The target is a PTS sugar transporter from Eubacteriales.

Target sequence: MREVYVNIGSVEKAKGLNGVLRKLEGDFDLVQGRATIDAKSFLGILSMDLSKSVKLIIHDSDSVDMTLLEEYMA

Starting nanobody, numbered sequentially along the chain: QVQLVESGGGLVQAGGSLRLSCAASGFLVSENVVGWYRQAPGKQRELVAAILGTGFTFYADFVKGRFTISRGNAKNTVYLQMNSLSVEDTAVYYCATAYRYPGGTHAPMYWGQGTQVTVSS

Predicted structure:
Amino acid sequence: MREVYVNIGSVEKAKGLNGVLRKLEGDFDLVQGRATIDAKSFLGILSMDLSKSVKLIIHDSDSVDMTLLEEYMA
Amino acid sequence: QVQLVESGGGLVQAGGSLRLSCAASGFLVSENVVGWYRQAPGKQRELVAAILGTGFTFYADFVKGRFTISRGNAKNTVYLQMNSLSVEDTAVYYCATAYRYPGGTHAPMYWGQGTQVTVSS
């Protein structure tokens, strides 16, 4: 399990991040304050405050190429 | 309890217009994201448009300015105005929200039953 902070910032970046994660195996959560969202749910991502950084939890981190996420890293 | 009820679907000729409505209960459309999805036969369900709690609107690339999402806060209803319809727009249209109740930690997806839109050539 690995935790990283991401900046989404816009609906277009939300679409990009969602698209990358949906192609990957495993579970991904976004955490903002007390809320936890399944990162494979695009509308769920849009329910968050995109102007602030968000914690991404990668449950099966050994199987994930982190370079795919570099563009979103805080 | 969260409910979404779509209406306004039907048969329309290509080039025509249709207005869909999504009546929401159990949450406020003025404060929560609502999206329209569609699913054509043999295809995956795809996002068409969304209106965020802030009022910001998003449209899929294929919409190309033909559709407009809006909301009527007094009626707690979200609308999709569809203009210049083509046969490729034929699908079941669903409205949806990701809603977190006060004090909760999760925002699950809630879906309506869907409304059929059929565009004839």

All structures and effects on binding below are a model's predictions, presumably sensible but never measured.

The first mutant, H106R in the binder's CDR3, was predicted to make no real difference. The histidine had only grazed target T36, whereas the arginine packed against it and formed a salt bridge with target D29. An added charge pair need not pay off, and the starting design remained the running best.

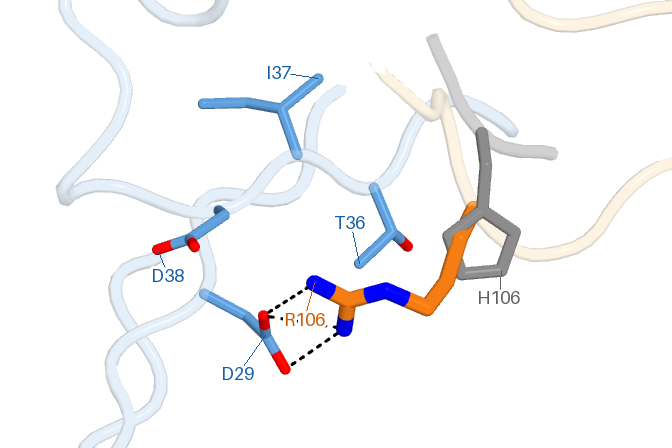
H106R near target D29 and T36, with the old side chain gray, the new one orange and target residues blue. These views use one predicted model apiece and draw its polar contacts as dashes; the text goes by what most predictions agree on, which may be fewer bonds.

G53K/H106R was expected to help, and it became the running best. R106 again paired with target D29, while in CDR2 a glycine with no stable contact became a lysine that brushed target S47. Comparison with H106R alone points to K53, by itself or together with R106, although so light a contact does not explain the gain.

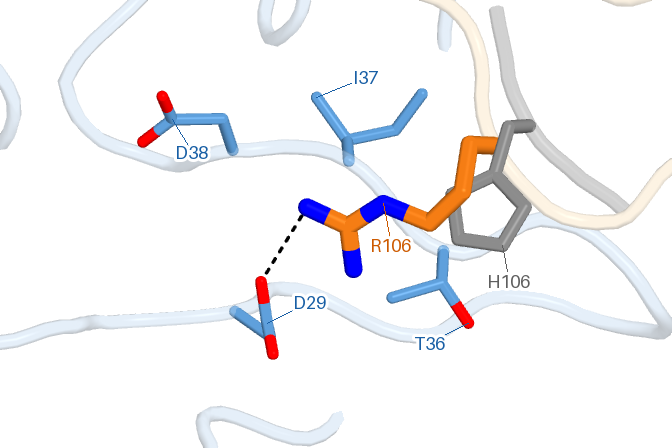
H106R beside target D29, T36, I37 and D38.

V33Q/A98I was predicted to be very harmful. Binder V33, in CDR1, had rested against target L43, L46 and S47, and A98, in CDR3, had lightly touched target L43, G44 and S47. The mutant could not be placed reliably on the target. A polar glutamine among leucines, crowding by isoleucine, or both may have been responsible.

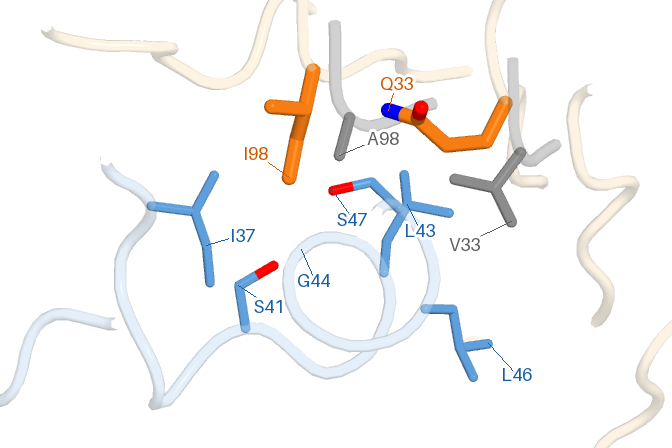
V33Q/A98I with target L43, G44, L46 and S47.

A98V was expected to help greatly and was carried forward. Where alanine had scarcely reached target L43, G44 and S47, valine packed against them. Glycine leaves a hollow on a helix surface, and the small branched side chain probably filled the space over target G44. Further along CDR3, R100 gained packing against target R34, and A107 gained a backbone hydrogen bond with target T36.

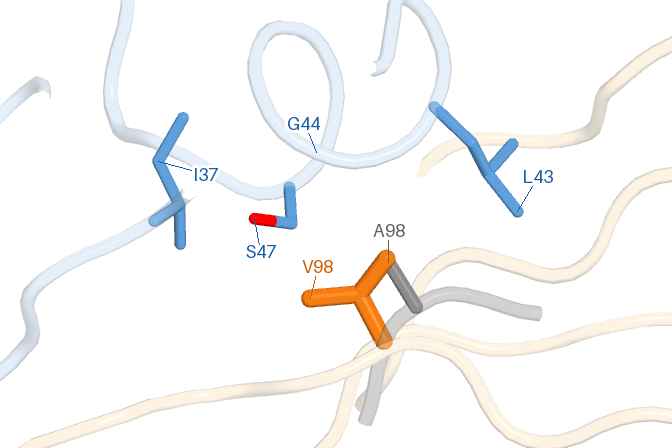
A98V with target L43, G44 and S47.

The prediction for T97L/R100K was that it would hurt badly. Binder position 97 only skimmed target L43 with either residue. R100 had lain against target R34 and A35, while the lysine lay against A35, I37 and S47 and hydrogen-bonded to the S47 backbone. Binder R106 gained a salt bridge with target D38, but V98 lost target S47 and T105 lost its backbone bond to target T36, suggesting an unfavorable rearrangement of CDR3.

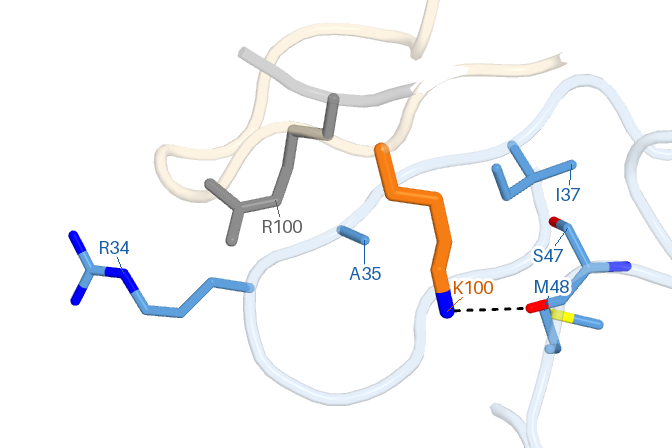
R100K among target R34, A35, I37 and S47.

F58Y, in CDR2, was predicted to be harmless but no improvement, and was not kept. Tyrosine packed against target V11 and F42 as phenylalanine had, so its hydroxyl apparently added little at this hydrophobic patch.

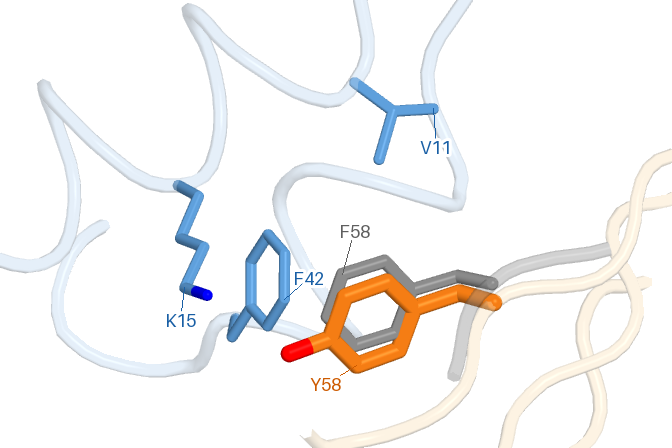
F58Y beside target V11, K15 and F42.

F58V was expected neither to help nor to hurt, leaving the running best unchanged. The shorter valine held on to target V11 but no longer reached target F42, which suggests that aromatic packing from this position was dispensable.

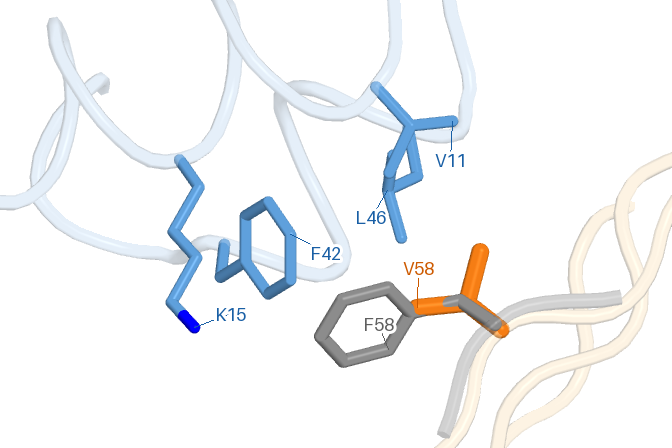
F58V with target V11, K15, F42 and L46.

For V33L/A107L, the predicted effect was severe harm. The mutations enlarged both the valine facing target L43, L46 and S47 and the CDR3 alanine whose backbone bonded to target T36. No trustworthy binding arrangement emerged, so crowding was plausible but could not be traced to either site.

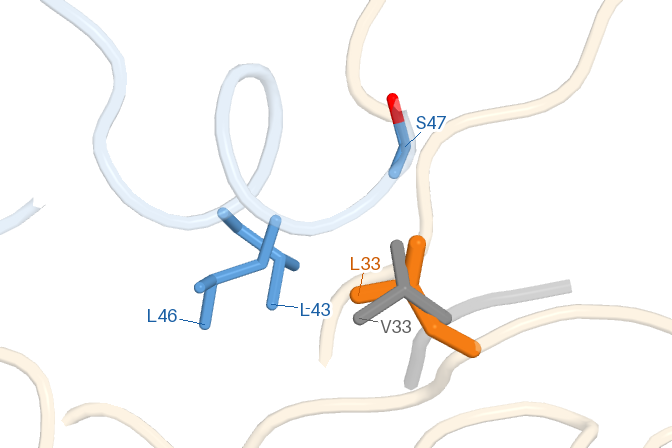
V33L facing target L43, L46 and S47.

E31K/F58Y was predicted to be neutral and was not adopted. Binder position 31, in CDR1, made no lasting contact with either charge, and Y58 retained the packing against target V11 and F42. The charge reversal probably lay too far from the target to matter.

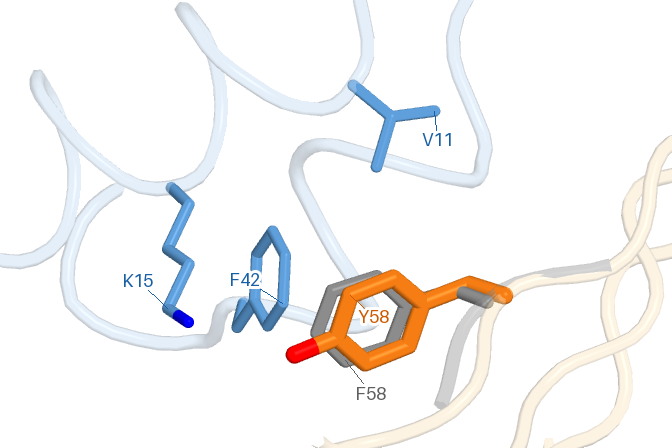
F58Y near target V11, K15 and F42.

L52W/G104D was expected to hurt considerably. In CDR2, L52 had packed against target L46, and tryptophan added packing against target V11 and a hydrogen bond to the L46 backbone. In CDR3, aspartate gave up the glycine's faint contact with target R34. Binder V33 also lost target L46, and R100 lost target R34, so the large ring may have made its contacts at its neighbors' expense, though it was not tested alone.

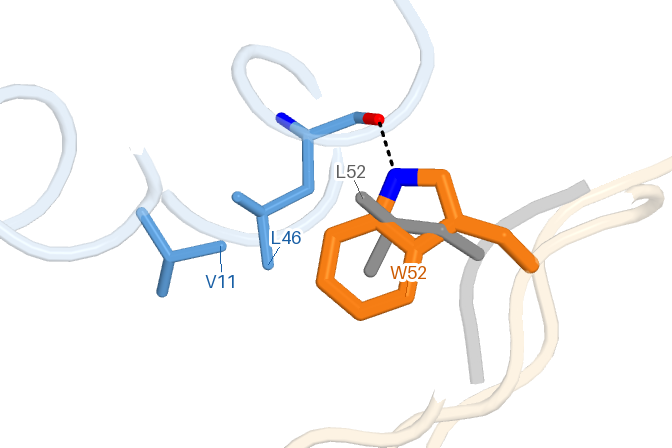
L52W beside target V11 and L46.

G35E/L52V was predicted to be highly harmful, and its position on the target was uncertain. Binder G35 had just touched target L43, so glutamate there would probably force bulk and charge against a hydrophobic surface. Shortening L52 may also have weakened its packing against target L46.

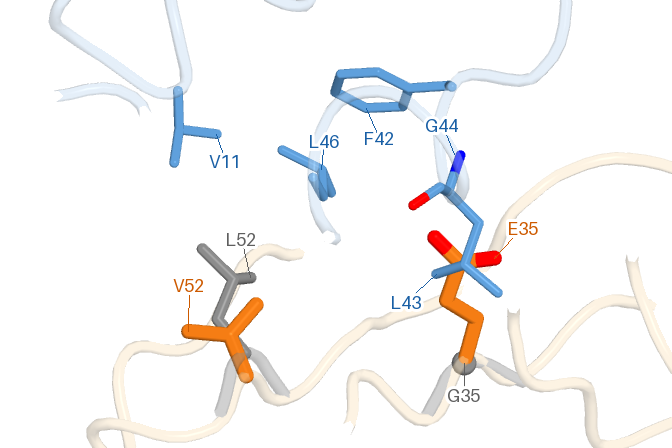
G35E/L52V laid onto the earlier design's pose, with target F42, L43 and L46.

V33K/T105H was expected to hurt a great deal. V33 had sat against target L43, L46 and S47, and binder T105 had shared a backbone hydrogen bond with target T36. The mutant gave no dependable complex to inspect. Burying a lysine among leucines is a likely cost, but the histidine may have contributed.

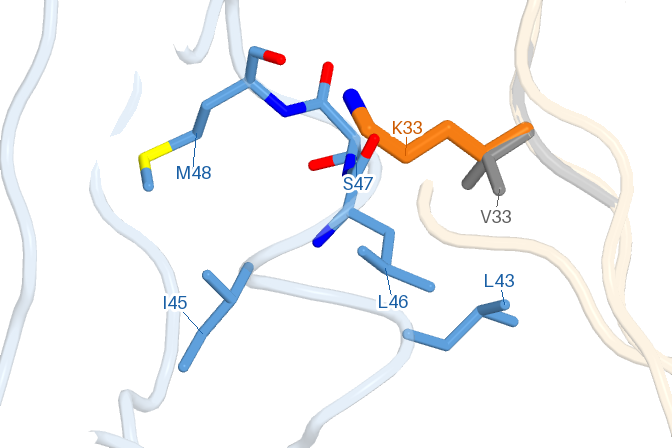
V33K overlaid on the earlier design's pose, near target L43, L46 and S47.

G104D/A107V was predicted to be harmless, without displacing the running best. D104 made no stable contact, while V107 kept the backbone bond to target T36 and added packing against target A35 and I37. Losses elsewhere may have offset this, as binder V33, V98 and R100 came away from target L46, S47 and R34, respectively. The tolerance of D104 here made tryptophan the likelier problem in L52W/G104D.

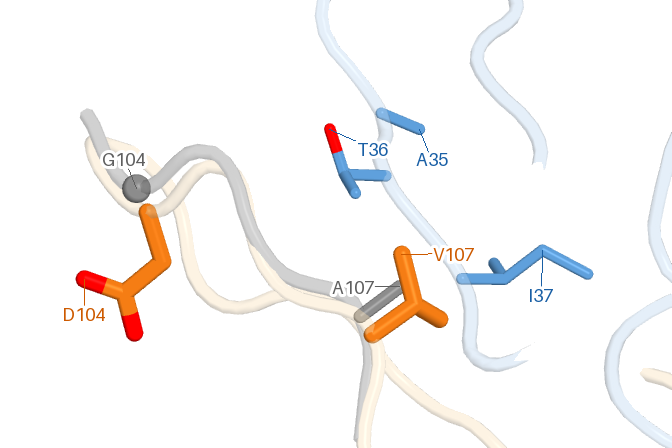
G104D/A107V along target A35, T36 and I37.

With A50V/R106Q, the expected effect was strongly harmful. In CDR2, valine turned the alanine's light touch on target L43 and L46 into packing, but binder framework residue Y37 lost its own hold on L43. Glutamine gave up the salt bridge with target D29 and merely brushed target T36. Either crowding around L43 or the missing charge pair could account for the result.

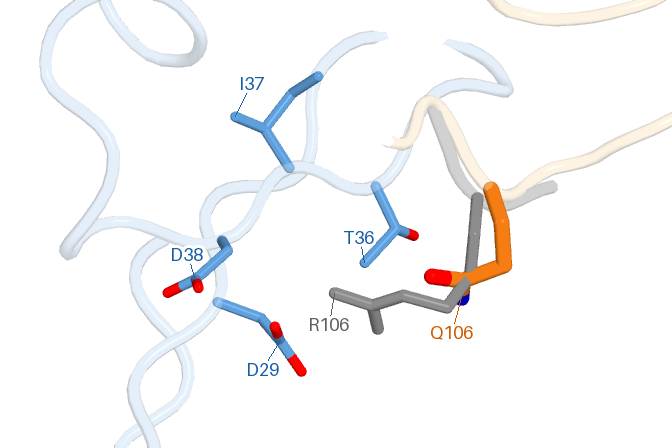
R106Q near target D29 and T36.

E31I/F58W was predicted to hurt markedly. Position 31 stayed out of contact and tryptophan still packed against target V11 and F42, so the mutated sites offered little explanation. Elsewhere, binder R106 gained a salt bridge with target D38, while V33, V98 and R100 lost their packing against target L46, S47 and R34, respectively.

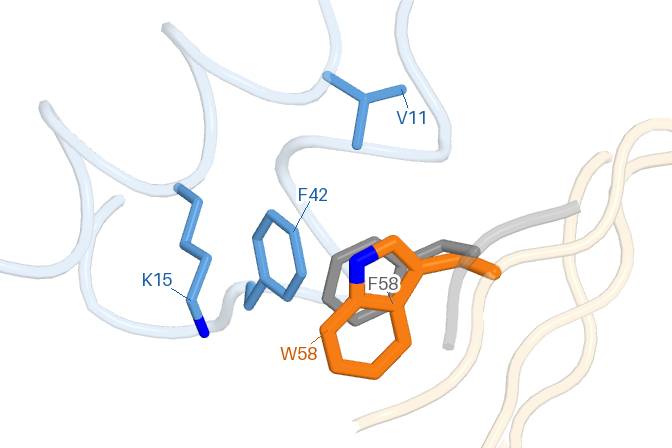
F58W with target V11, K15 and F42.

A107L on its own was expected to be very harmful. Like valine before it, leucine kept the backbone bond to target T36 and packed against target A35 and I37. This time, however, binder R100 lost target A35 as well as R34, suggesting that the longer side chain competed with it for space. This mutation could therefore have sufficed to spoil V33L/A107L, leaving the effect of V33L unknown.

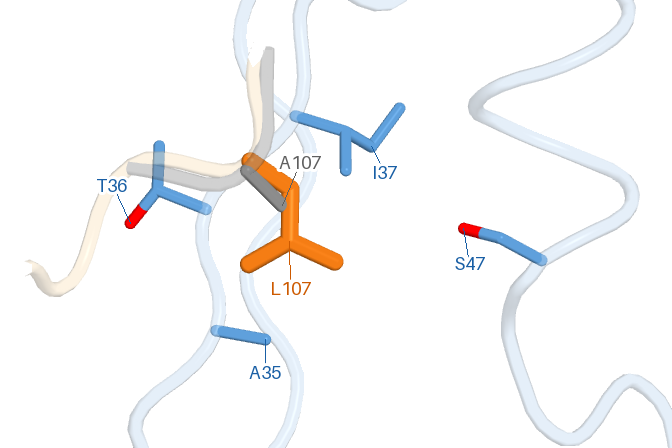
A107L beside target A35, T36 and I37.

F56E/G104E was predicted to be helpful and became the new running best. F56, in CDR2, had touched target V11 in the starting design but by now had no consistent contact. E56 packed against V11, presumably through its methylene groups, while E104 only grazed target R34, as glycine had. Replacing an exposed ring or placing negative charge near R34 might have helped, but neither mutation was tested separately.

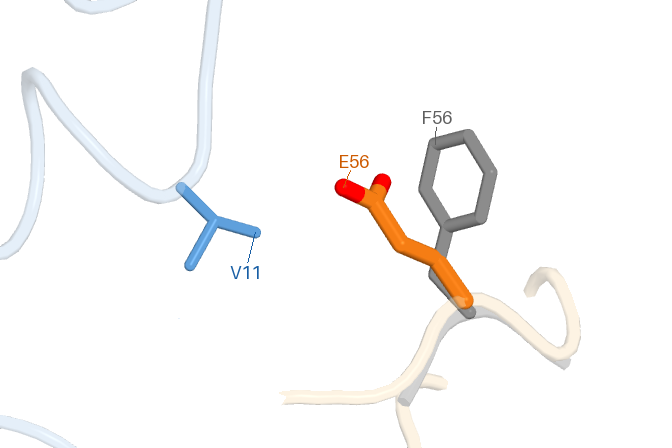
F56E next to target V11.

On this background, F58W was expected to have little effect and was not kept. Tryptophan retained the packing against target V11 and F42 and also reached target K15. The harm predicted for E31I/F58W may thus have come from I31, from the combination, or from the different background.

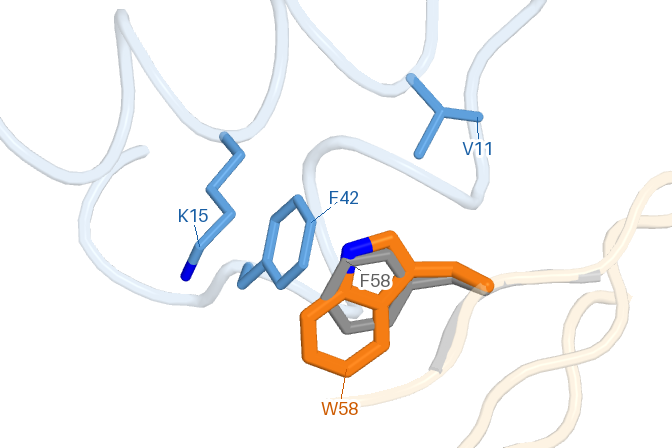
F58W among target V11, K15 and F42.

V33H/V98Q was predicted to do great harm. Histidine kept target L46 and hydrogen-bonded to its backbone, but lost target L43 and S47. Glutamine still packed against target L43 and G44 and bonded to S41 and the G44 backbone, but also lost S47. Binder Y37, E56 and R100 lost contacts too. The new hydrogen bonds apparently could not replace the close nonpolar fit of the valines.

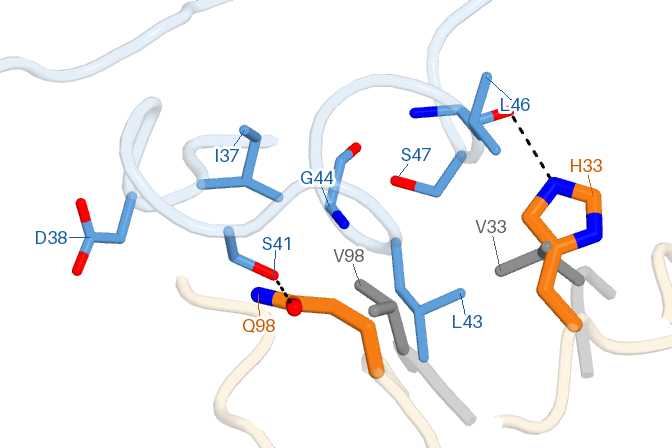
V33H/V98Q with target S41, L43, G44, L46 and S47.

The best design overall carried G53K/F56E/A98V/G104E/H106R. It was predicted to be far better than the start, with a confidently modelled interface.

Final sequence: QVQLVESGGGLVQAGGSLRLSCAASGFLVSENVVGWYRQAPGKQRELVAAILKTGETFYADFVKGRFTISRGNAKNTVYLQMNSLSVEDTAVYYCATVYRYPGETRAPMYWGQGTQVTVSS

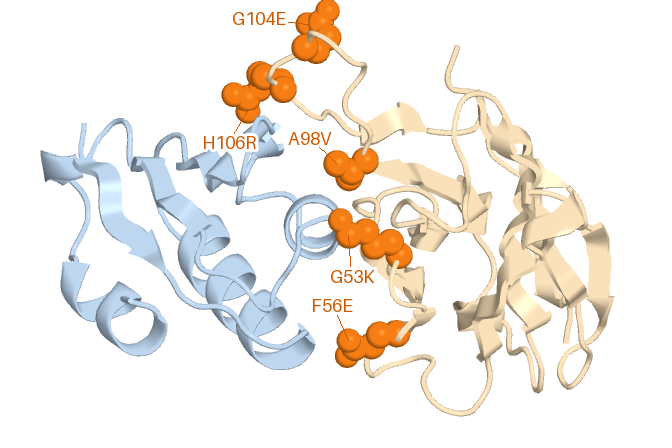
The final complex, with the target pale blue, the binder pale orange and side chains that differ from the start as orange spheres.

The predictions favored a close hydrophobic fit around the target helix running from F42 to S47. Valine at binder position 98 gave the clearest gain, alongside V33, with binder Y37 and M109 covering target L43, binder L47 covering target F42, and binder L52 covering target L46. Position 58, facing target V11, was more permissive and accepted aromatic residues or valine.

Along the target's strand, the favored design used the backbones of binder T105 and A107 to hydrogen-bond with target T36, kept position 107 small, and laid R100 against target R34 and A35. Salt bridges joined binder R106 to target D29 and binder D61 to target K15, although neither was shown to help alone. K53, E56 and E104 were favored as parts of paired mutations.

The predictions argued against leucine at binder position 107 and, on the less direct evidence of double mutants, against polar or charged side chains at 33, 35 and 98 and added bulk at 50 and 52. New contacts were generally not favored when they came at the cost of existing packing against the target's helix and strand.